# Reading a nanobody interface on a RodZ-like domain

The starting design is a nanobody that sits against a long loop and neighboring strands of its target, a cytoskeleton protein RodZ-like C-terminal domain-containing protein from unclassified Candidatus Rokubacteria. The structures are computed, and each effect on binding comes from a calculation rather than an experiment.

Target sequence: MAAVTSPYHLVARVSEPTWIRVRTEDGRLSEETIPAGQVREWVSNGPFVLTIGNAGGVSFELNGRVLPALGPSGAVISRLVLPPQQ

Starting nanobody: QVQLQESGGGLVQAGGSLRLSCAASGRTSSIFATGWFRQAPGKEREFVTAILYDDDSTNYADSVKGRFTISRDNAKNTAYLQMNSLKPEDTAVYYCAGYVWDEDSPSPFKFYWGQGTQVTVSS

Computed backbone of the complex, before any changes:
């Protein structure tokens, strides 16, 4: 069986100050309140688990594919898994 | 290809209740979240609520918190919006939206709208 490594590349583009927690599949954790106009990136070999303090203030891309918005400015998303799990 | 159809709108007196339904058809197993949006005359379409299918977590606009509840029935491929304590300000066309991950597409995130259902709240 061939080993397949296909890292996920998550990009957050912040338009309003947004607190973001990102947990990678291997348990690494990143937490930050990110100022407007900033970009952050994460790489993982598995899904990301996100907590987002201002859903309308951030745009996410996963491997270059834009995630549609899941809430307005000020909305909290306590758990979002990207890519979605079946 | 996902299709969404809202139902349950109508005319109701202030203080009353309505339940909206959003029935999904097509490749419904690709849906990972459902949202409700609304658009009043002369205004932009605004977020009302969403439910994430992974853990059924929900998010609400401040103007509807405590009055509106989103839910879903996975077996029926249907999401619901229970609207209680309705106010004239809630008058709008309500749209459901489907959040789709289509792994077979070169652009796998997709977003589908229903056709809308009118809610009118009289004073």
């Amino acid at each position: 069986m061939a080993a397949v490594t296909s890292p996920y590349h998550l990009v957050a583009r912040v338009s309003e100050p947004t607190w973001i927690r990102v947990r990678t599949e291997d348990g690494r954790l990143s937490e930050e309140t990110i100022p407007a106009g900033q970009v952050r990136e994460w790489v993982s070999n598995g899904p990301f688990v996100l907590t987002i303090g201002n859903a309308g203030g951030v745009s996410f891309e996963l491997n270059g594919r834009v995630l549609p918005a899941l809430g307005p400015s000020g909305a909290v998303i306590s758990r979002l898994v990207l890519p979605p799990q079946q | 290809q996902v299709q969404l159809q809202e139902s349950g709108g109508g005319l109701v007196q202030a203080g009353g209740s309505l339940r909206l339904s959003c029935a999904a058809s097509g490749r419904t197993s690709s849906i990972f979240a459902t949202g409700w949006f609304r658009q009043a005359p002369g205004k932009e379409r605004e977020f009302v609520t969403a439910i994430l299918y992974d853990d059924d977590s929900t998010n609400y606009a401040d103007s509807v918190k405590g009055r509106f509840t989103i839910s879903r029935d996975n077996a029926k491929n249907t999401a619901y919006l229970q609207m209680n304590s309705l106010k004239p300000e809630d008058t709008a066309v309500y749209y459901c939206a489907g959040y789709v991950w289509d792994e077979d597409s070169p652009s796998p995130f997709k977003f589908y709208w229903g056709q809308g259902t009118q809610v009118t709240v009289s004073s």

Numbering runs sequentially along each chain. The nanobody's CDR3 covers target R65, L67, P68 and the stretch from L82 to P84, with help from F32 in CDR1. Framework residue F47 rests on target L70, G71 and P72, while D54 in CDR2 forms a salt bridge with target R79. Each candidate carries substitutions in the nanobody and is compared with the parent sequence, the best design up to that point.

## 1. W101M + F111M

In CDR3, W101 lies against target L62, P83 and P84, and F111 against P68. Can flexible methionines stand in for both rings?

Computed binding goes down, and no reliable pose emerges. Methionine may cover these prolines less well, though either substitution could be responsible.

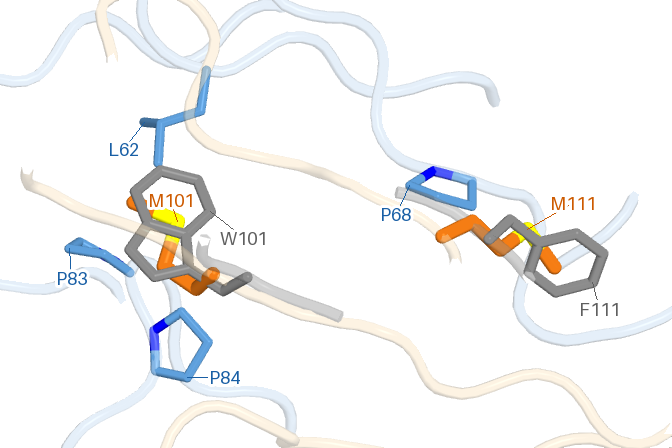
W101M + F111M near target L62, P68, P83 and P84, with old side chains gray, new ones orange and target residues blue. Each close-up shows one of several predicted models, with close polar atoms joined by dashes; some don't hold up in repeat predictions, and the text doesn't count them.

## 2. N59D

N59 in CDR2 rests on target A75. What happens when its amide becomes an acid?

The candidate scores below the parent sequence, with its placement uncertain. The nearby target residues are uncharged, so a carboxylate may lose water without gaining a partner.

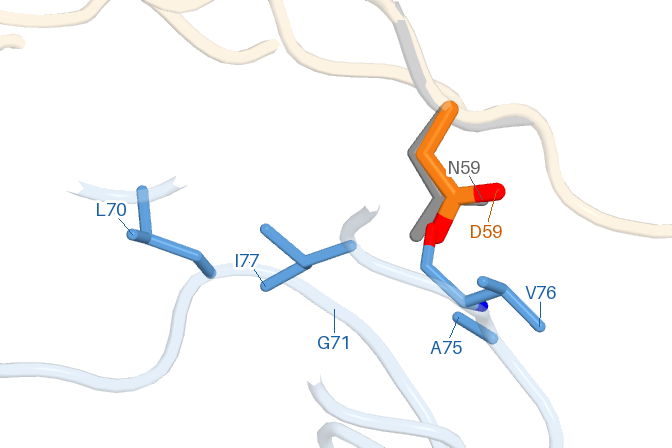
N59D overlaid on the earlier pose, near target A75, V76 and I77.

## 3. A50V + F109H

A50 in CDR2 grazes target L70, while F109 in CDR3 nestles among R65, L67, P68 and L82. How do valine and histidine fare?

Predicted binding is weaker and the pose is unresolved. A polar ring in that largely hydrophobic patch is a plausible cause, but this pair cannot establish it.

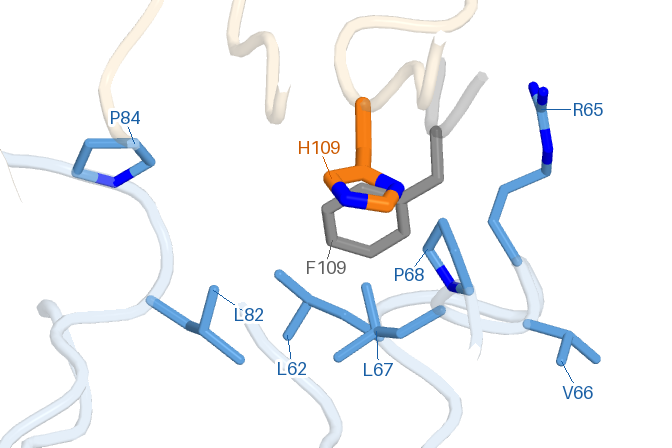
F109H among target R65, L67, P68 and L82.

## 4. L52M + S105Q + P108L

L52 in CDR2 contacts target L70 and L80. In CDR3, S105 brushes target R65 and P108 leans on it. What do longer side chains bring?

The set is predicted to destabilize the complex, leaving no dependable pose. Losing proline might loosen CDR3, among other possibilities.

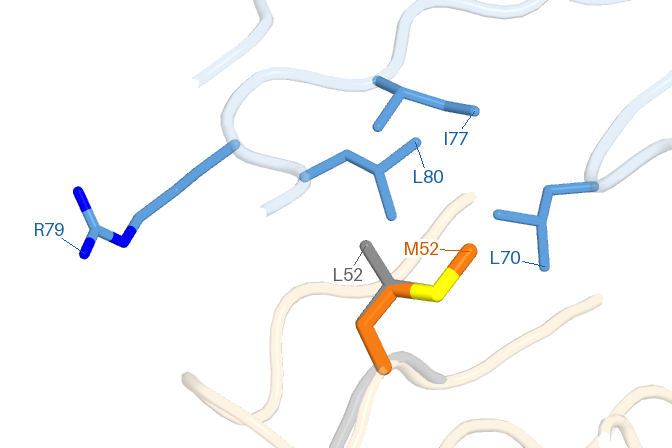
L52M overlaid on the earlier pose, near target L70 and L80.

## 5. Y99L

Y99 in CDR3 lies along target P68, A69 and L70 and hydrogen-bonds to the A69 backbone. Will leucine serve?

Computed binding goes down, without a clear placement. Leucine has neither tyrosine's flat ring nor its hydroxyl, and either could matter here.

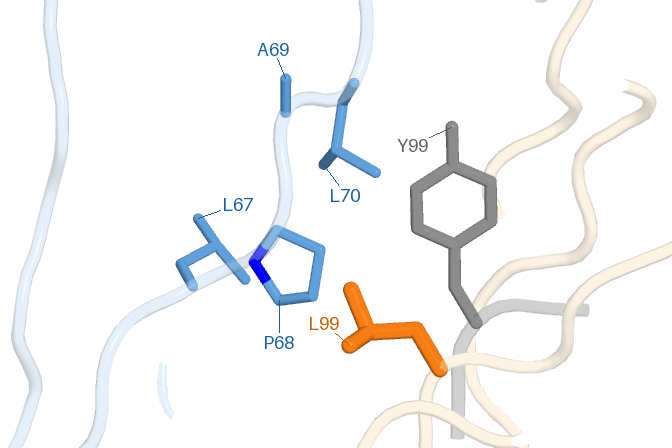
Y99L beside target P68, A69 and L70.

## 6. W101F + D104R + F111I

W101 contacts target L62, P83 and P84, F111 contacts P68, and D104, also in CDR3, has no steady partner. What follows from a smaller ring, a reversed charge and a branched side chain?

Predicted binding is much stronger, and this candidate becomes the parent sequence. F101 keeps target P83 and P84, trades L62 for V4 and makes a backbone hydrogen bond to Q86. R104 only skims M1 and A3, and I111 retains P68. Binder F32 also gains target L70, and F109 gains P84. The loops may settle more snugly, but no single substitution can take the credit.

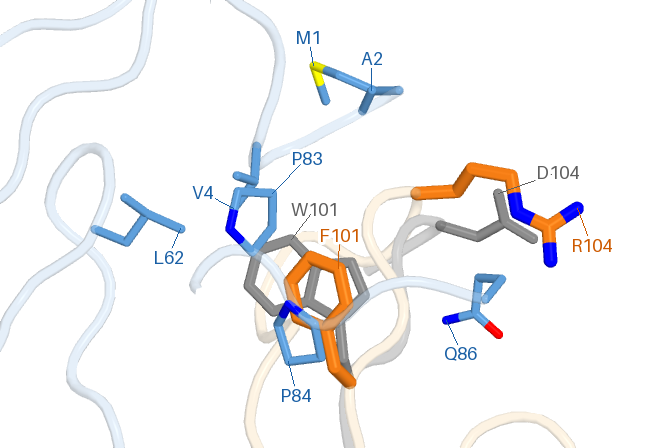
W101F and D104R near target M1, V4, P83, P84 and Q86.

## 7. A50V + L52I + N59D

In the new parent sequence, L52 contacts target L80, A50 grazes L70, and N59 lightly meets L70, A75, V76 and I77. How does CDR2 take two branched residues and an acid?

The candidate scores far below its parent and has no trustworthy pose. N59D is the natural suspect, having lowered computed binding alone.

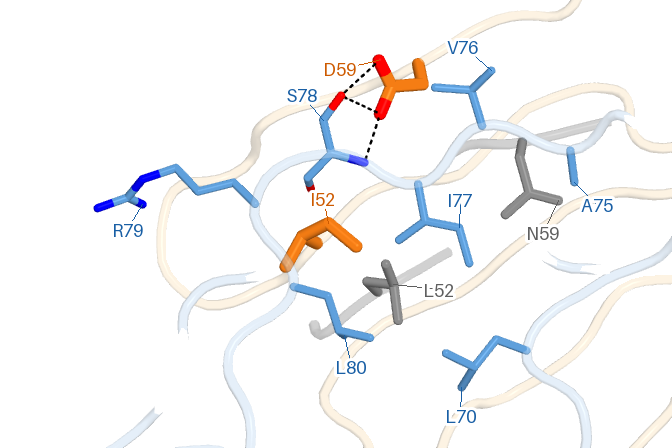
L52I and N59D near target L70, A75, V76 and L80.

## 8. S30N + Y99T + R104Q

S30 in CDR1 brushes target Q86, and R104 skims M1 and A3. Y99 contacts target P68 and L70 and bonds to the A69 backbone. Do neutral polar replacements suit these sites?

Computed binding goes down sharply, and the pose is uncertain. Y99 has the most contact to lose, and threonine probably cannot match its reach.

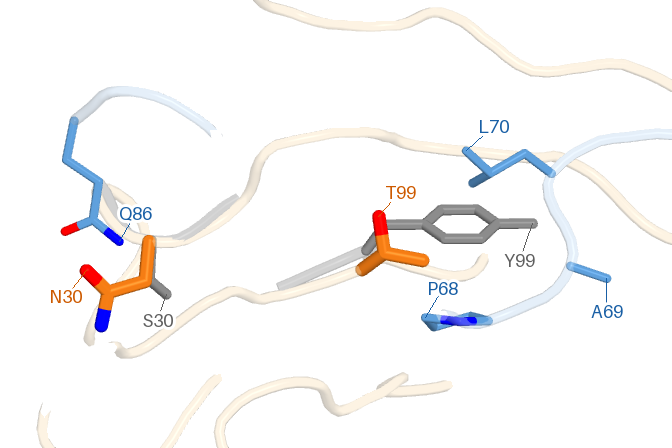
Y99T and S30N near target P68, A69, L70 and Q86.

## 9. D55E + Y99R + F109L

D55 in CDR2 rests against target R79, and Y99 lies along P68 to L70. F109 now touches target L62, R65 through P68, L82 and P84. What comes of lengthening the acid and exchanging both rings?

Predicted binding is far weaker, with no settled pose. Losing the aromatic packing seems likelier to matter than the conservative D55E.

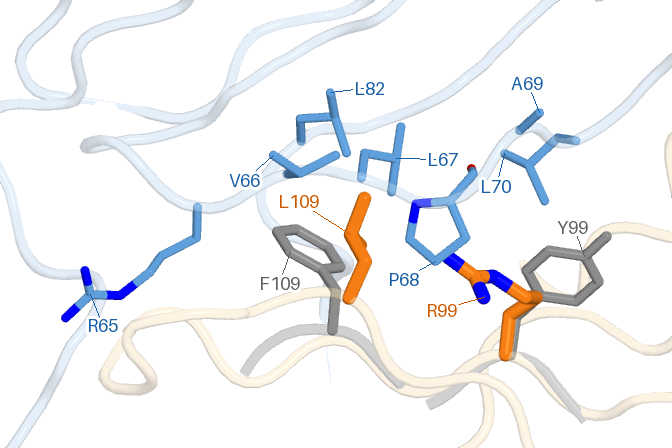
F109L and Y99R overlaid on the earlier pose, near target L67, P68, L70 and L82.

## 10. L52I + N59D

L52 contacts target L80, and N59 sits lightly by A75 to I77. How does this pair behave with A50 unchanged?

It is predicted to destabilize the complex greatly, again without a reliable pose. A50V is therefore not needed for the loss in candidate 7.

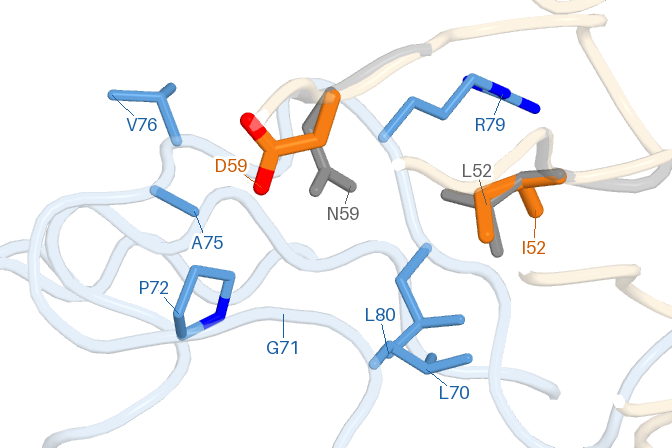
L52I and N59D overlaid on the earlier pose, near target A75, V76 and L80.

## 11. Y99F + F109S

Y99 bonds to the backbone of target A69, and F109 fills the patch around L67 and L82. What if one gives up its hydroxyl and the other becomes serine?

Computed binding goes down steeply, and placement is unclear. Serine would leave the patch largely bare, so this says little about Y99F alone.

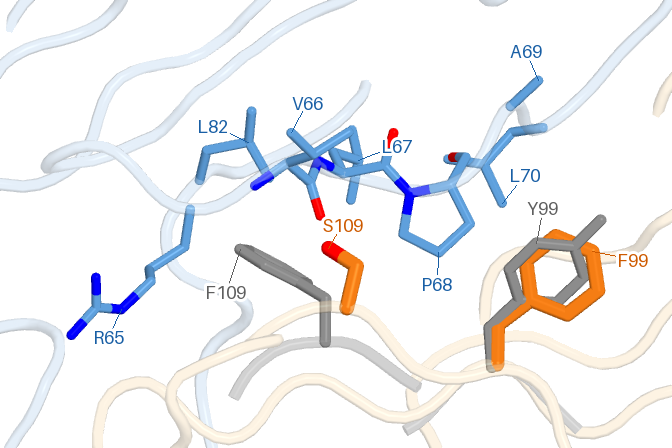
F109S and Y99F overlaid on the earlier pose, near target L67, A69 and L82.

## 12. S30R + F32P + S57K

F32 contacts target L70 and P84, S30 brushes Q86, and S57 in CDR2 grazes S78 and R79. How do a proline and two positive charges fit?

The candidate scores well below the parent sequence, with no convincing pose. Proline may distort CDR1, and lysine may repel target R79.

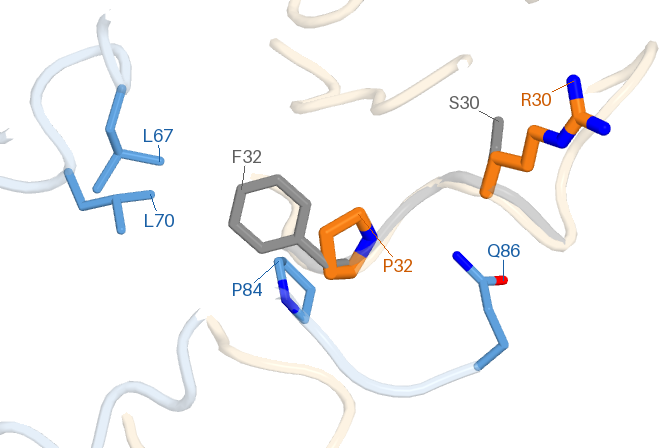
F32P and S30R overlaid on the earlier pose, near target L70, P84 and Q86.

## 13. L52A + Y99S

L52 meets target L80, and Y99 covers P68 and L70. What does shrinking both do?

Predicted binding is much weaker and the pose is unresolved. Both substitutions remove surface that probably shields the target's leucines from water.

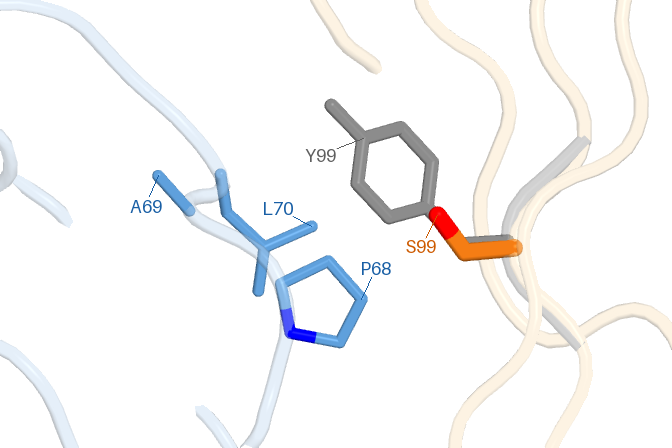
Y99S overlaid on the earlier pose, beside target P68, A69 and L70.

## 14. A50V

A50 only grazes target L70. What does valine do by itself?

Computed binding goes up, and A50V joins the parent sequence. V50 lightly touches target L70 and I77, while binder N59 settles against A75. Valine may fill a small hydrophobic gap, which points to F109H as the likelier problem in candidate 3.

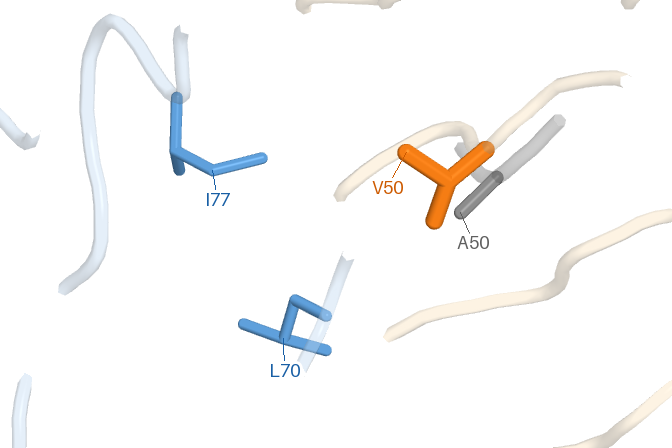
A50V beside target L70 and I77.

## 15. D54I + F109I

D54 pairs with target R79 and contacts V81, while F109 occupies the patch around L67 and L82. Can isoleucine take both roles?

The pair is predicted to destabilize the complex severely, and no clear pose remains. Isoleucine offers neither a salt bridge nor a broad ring, and either loss could explain this.

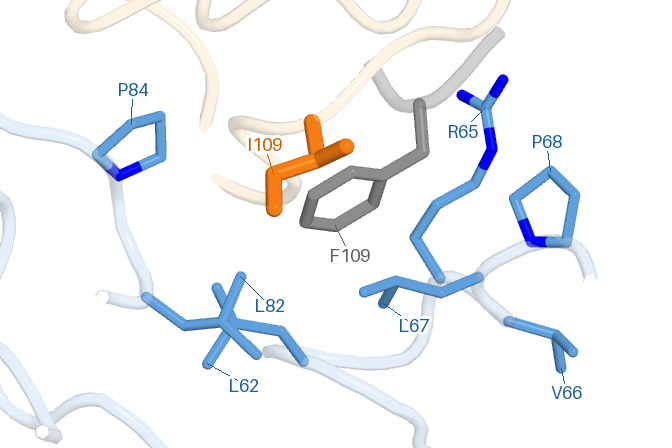
F109I among target L62, L67, P68, L82 and P84.

## 16. S29N + Y99G

S29 in CDR1 brushes target Q86. Y99 now rests on L70, without its earlier hydrogen bond. How do asparagine and glycine compare?

This candidate scores far below the parent sequence and lacks a dependable pose. Glycine removes the ring and may loosen CDR3, although S29N could contribute.

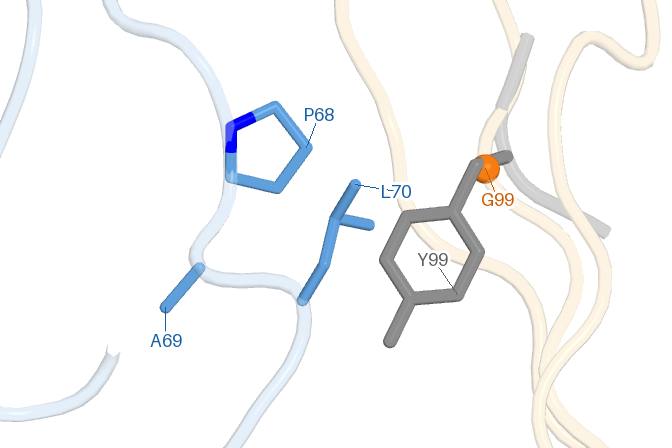
Y99G beside target P68, A69 and L70.

## 17. L52I + N59T

L52 now contacts target I77 and L80, while N59 rests on A75 and hydrogen-bonds to the V76 backbone. What do two beta-branched residues do here?

Predicted binding is stronger, and both are carried forward. I52 keeps L80 and T59 keeps the V76 bond, but the contacts do not explain the gain. Candidate 7 differs from this one only in having D59, so threonine is favored over aspartate, perhaps because it is neutral and can donate a hydrogen bond.

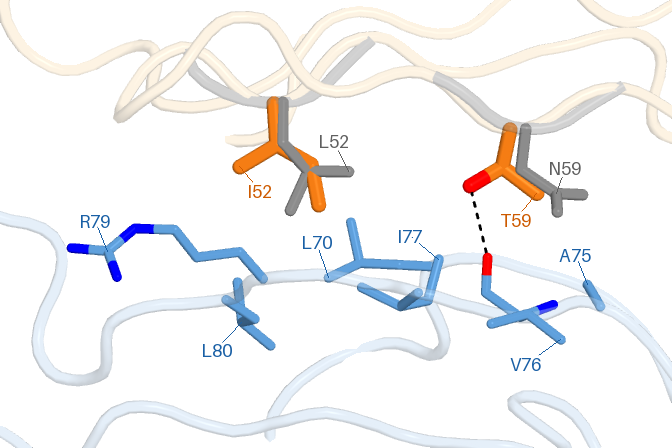
L52I and N59T near target A75, V76, I77 and L80.

## 18. F32L

F32 spans target L70 and P84. Is leucine a match for phenylalanine?

Computed binding goes down sharply, with no reliable placement. Leucine is also hydrophobic, so the ring's size and shape probably matter.

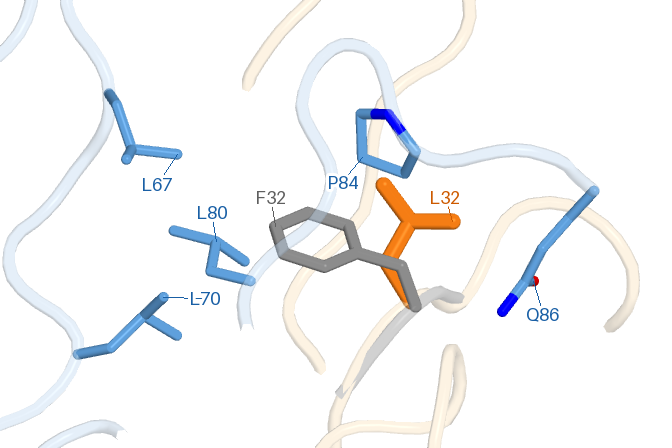
F32L overlaid on the earlier pose, near target L70 and P84.

## What this target wants

The best design is candidate 17, carrying A50V + L52I + N59T + W101F + D104R + F111I. It has a confidently modelled interface and scores far above the start.

Final nanobody: QVQLQESGGGLVQAGGSLRLSCAASGRTSSIFATGWFRQAPGKEREFVTVIIYDDDSTTYADSVKGRFTISRDNAKNTAYLQMNSLKPEDTAVYYCAGYVFDERSPSPFKIYWGQGTQVTVSS

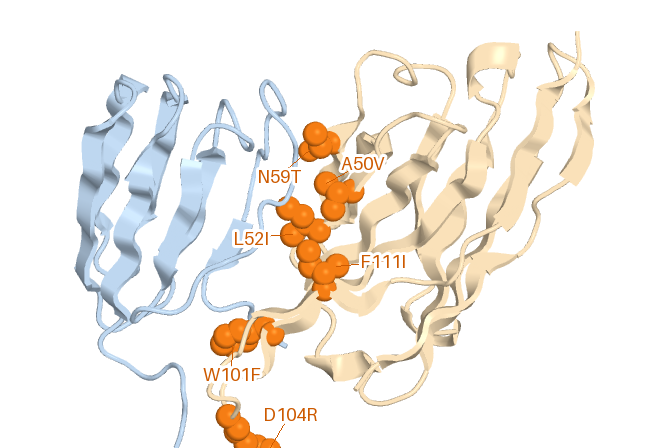
The final complex, with the target pale blue, the nanobody pale orange and side chains that differ from the start as orange spheres.

The predictions favor aromatic rings on the target's leucines and prolines: binder F32 across L70 and P84, Y99 on L70, F101 against V4, P83 and P84, and F109 in the patch around L67 and L82. The evidence is most direct at binder positions 32 and 99, where leucine alone weakens predicted binding. Position 109 is only ever changed alongside others, but each such candidate scores lower.

Around this core, the predictions favor branched hydrophobic residues, with binder V50 near target L70 and I77, I52 on L80 and I111 on P68. They also favor a neutral hydrogen-bonding residue such as T59 beside the target's V76 backbone, and they are consistent with keeping acidic D54 opposite target R79. They argue against aspartate at binder position 59 and against trading the core rings for small, polar or aliphatic side chains.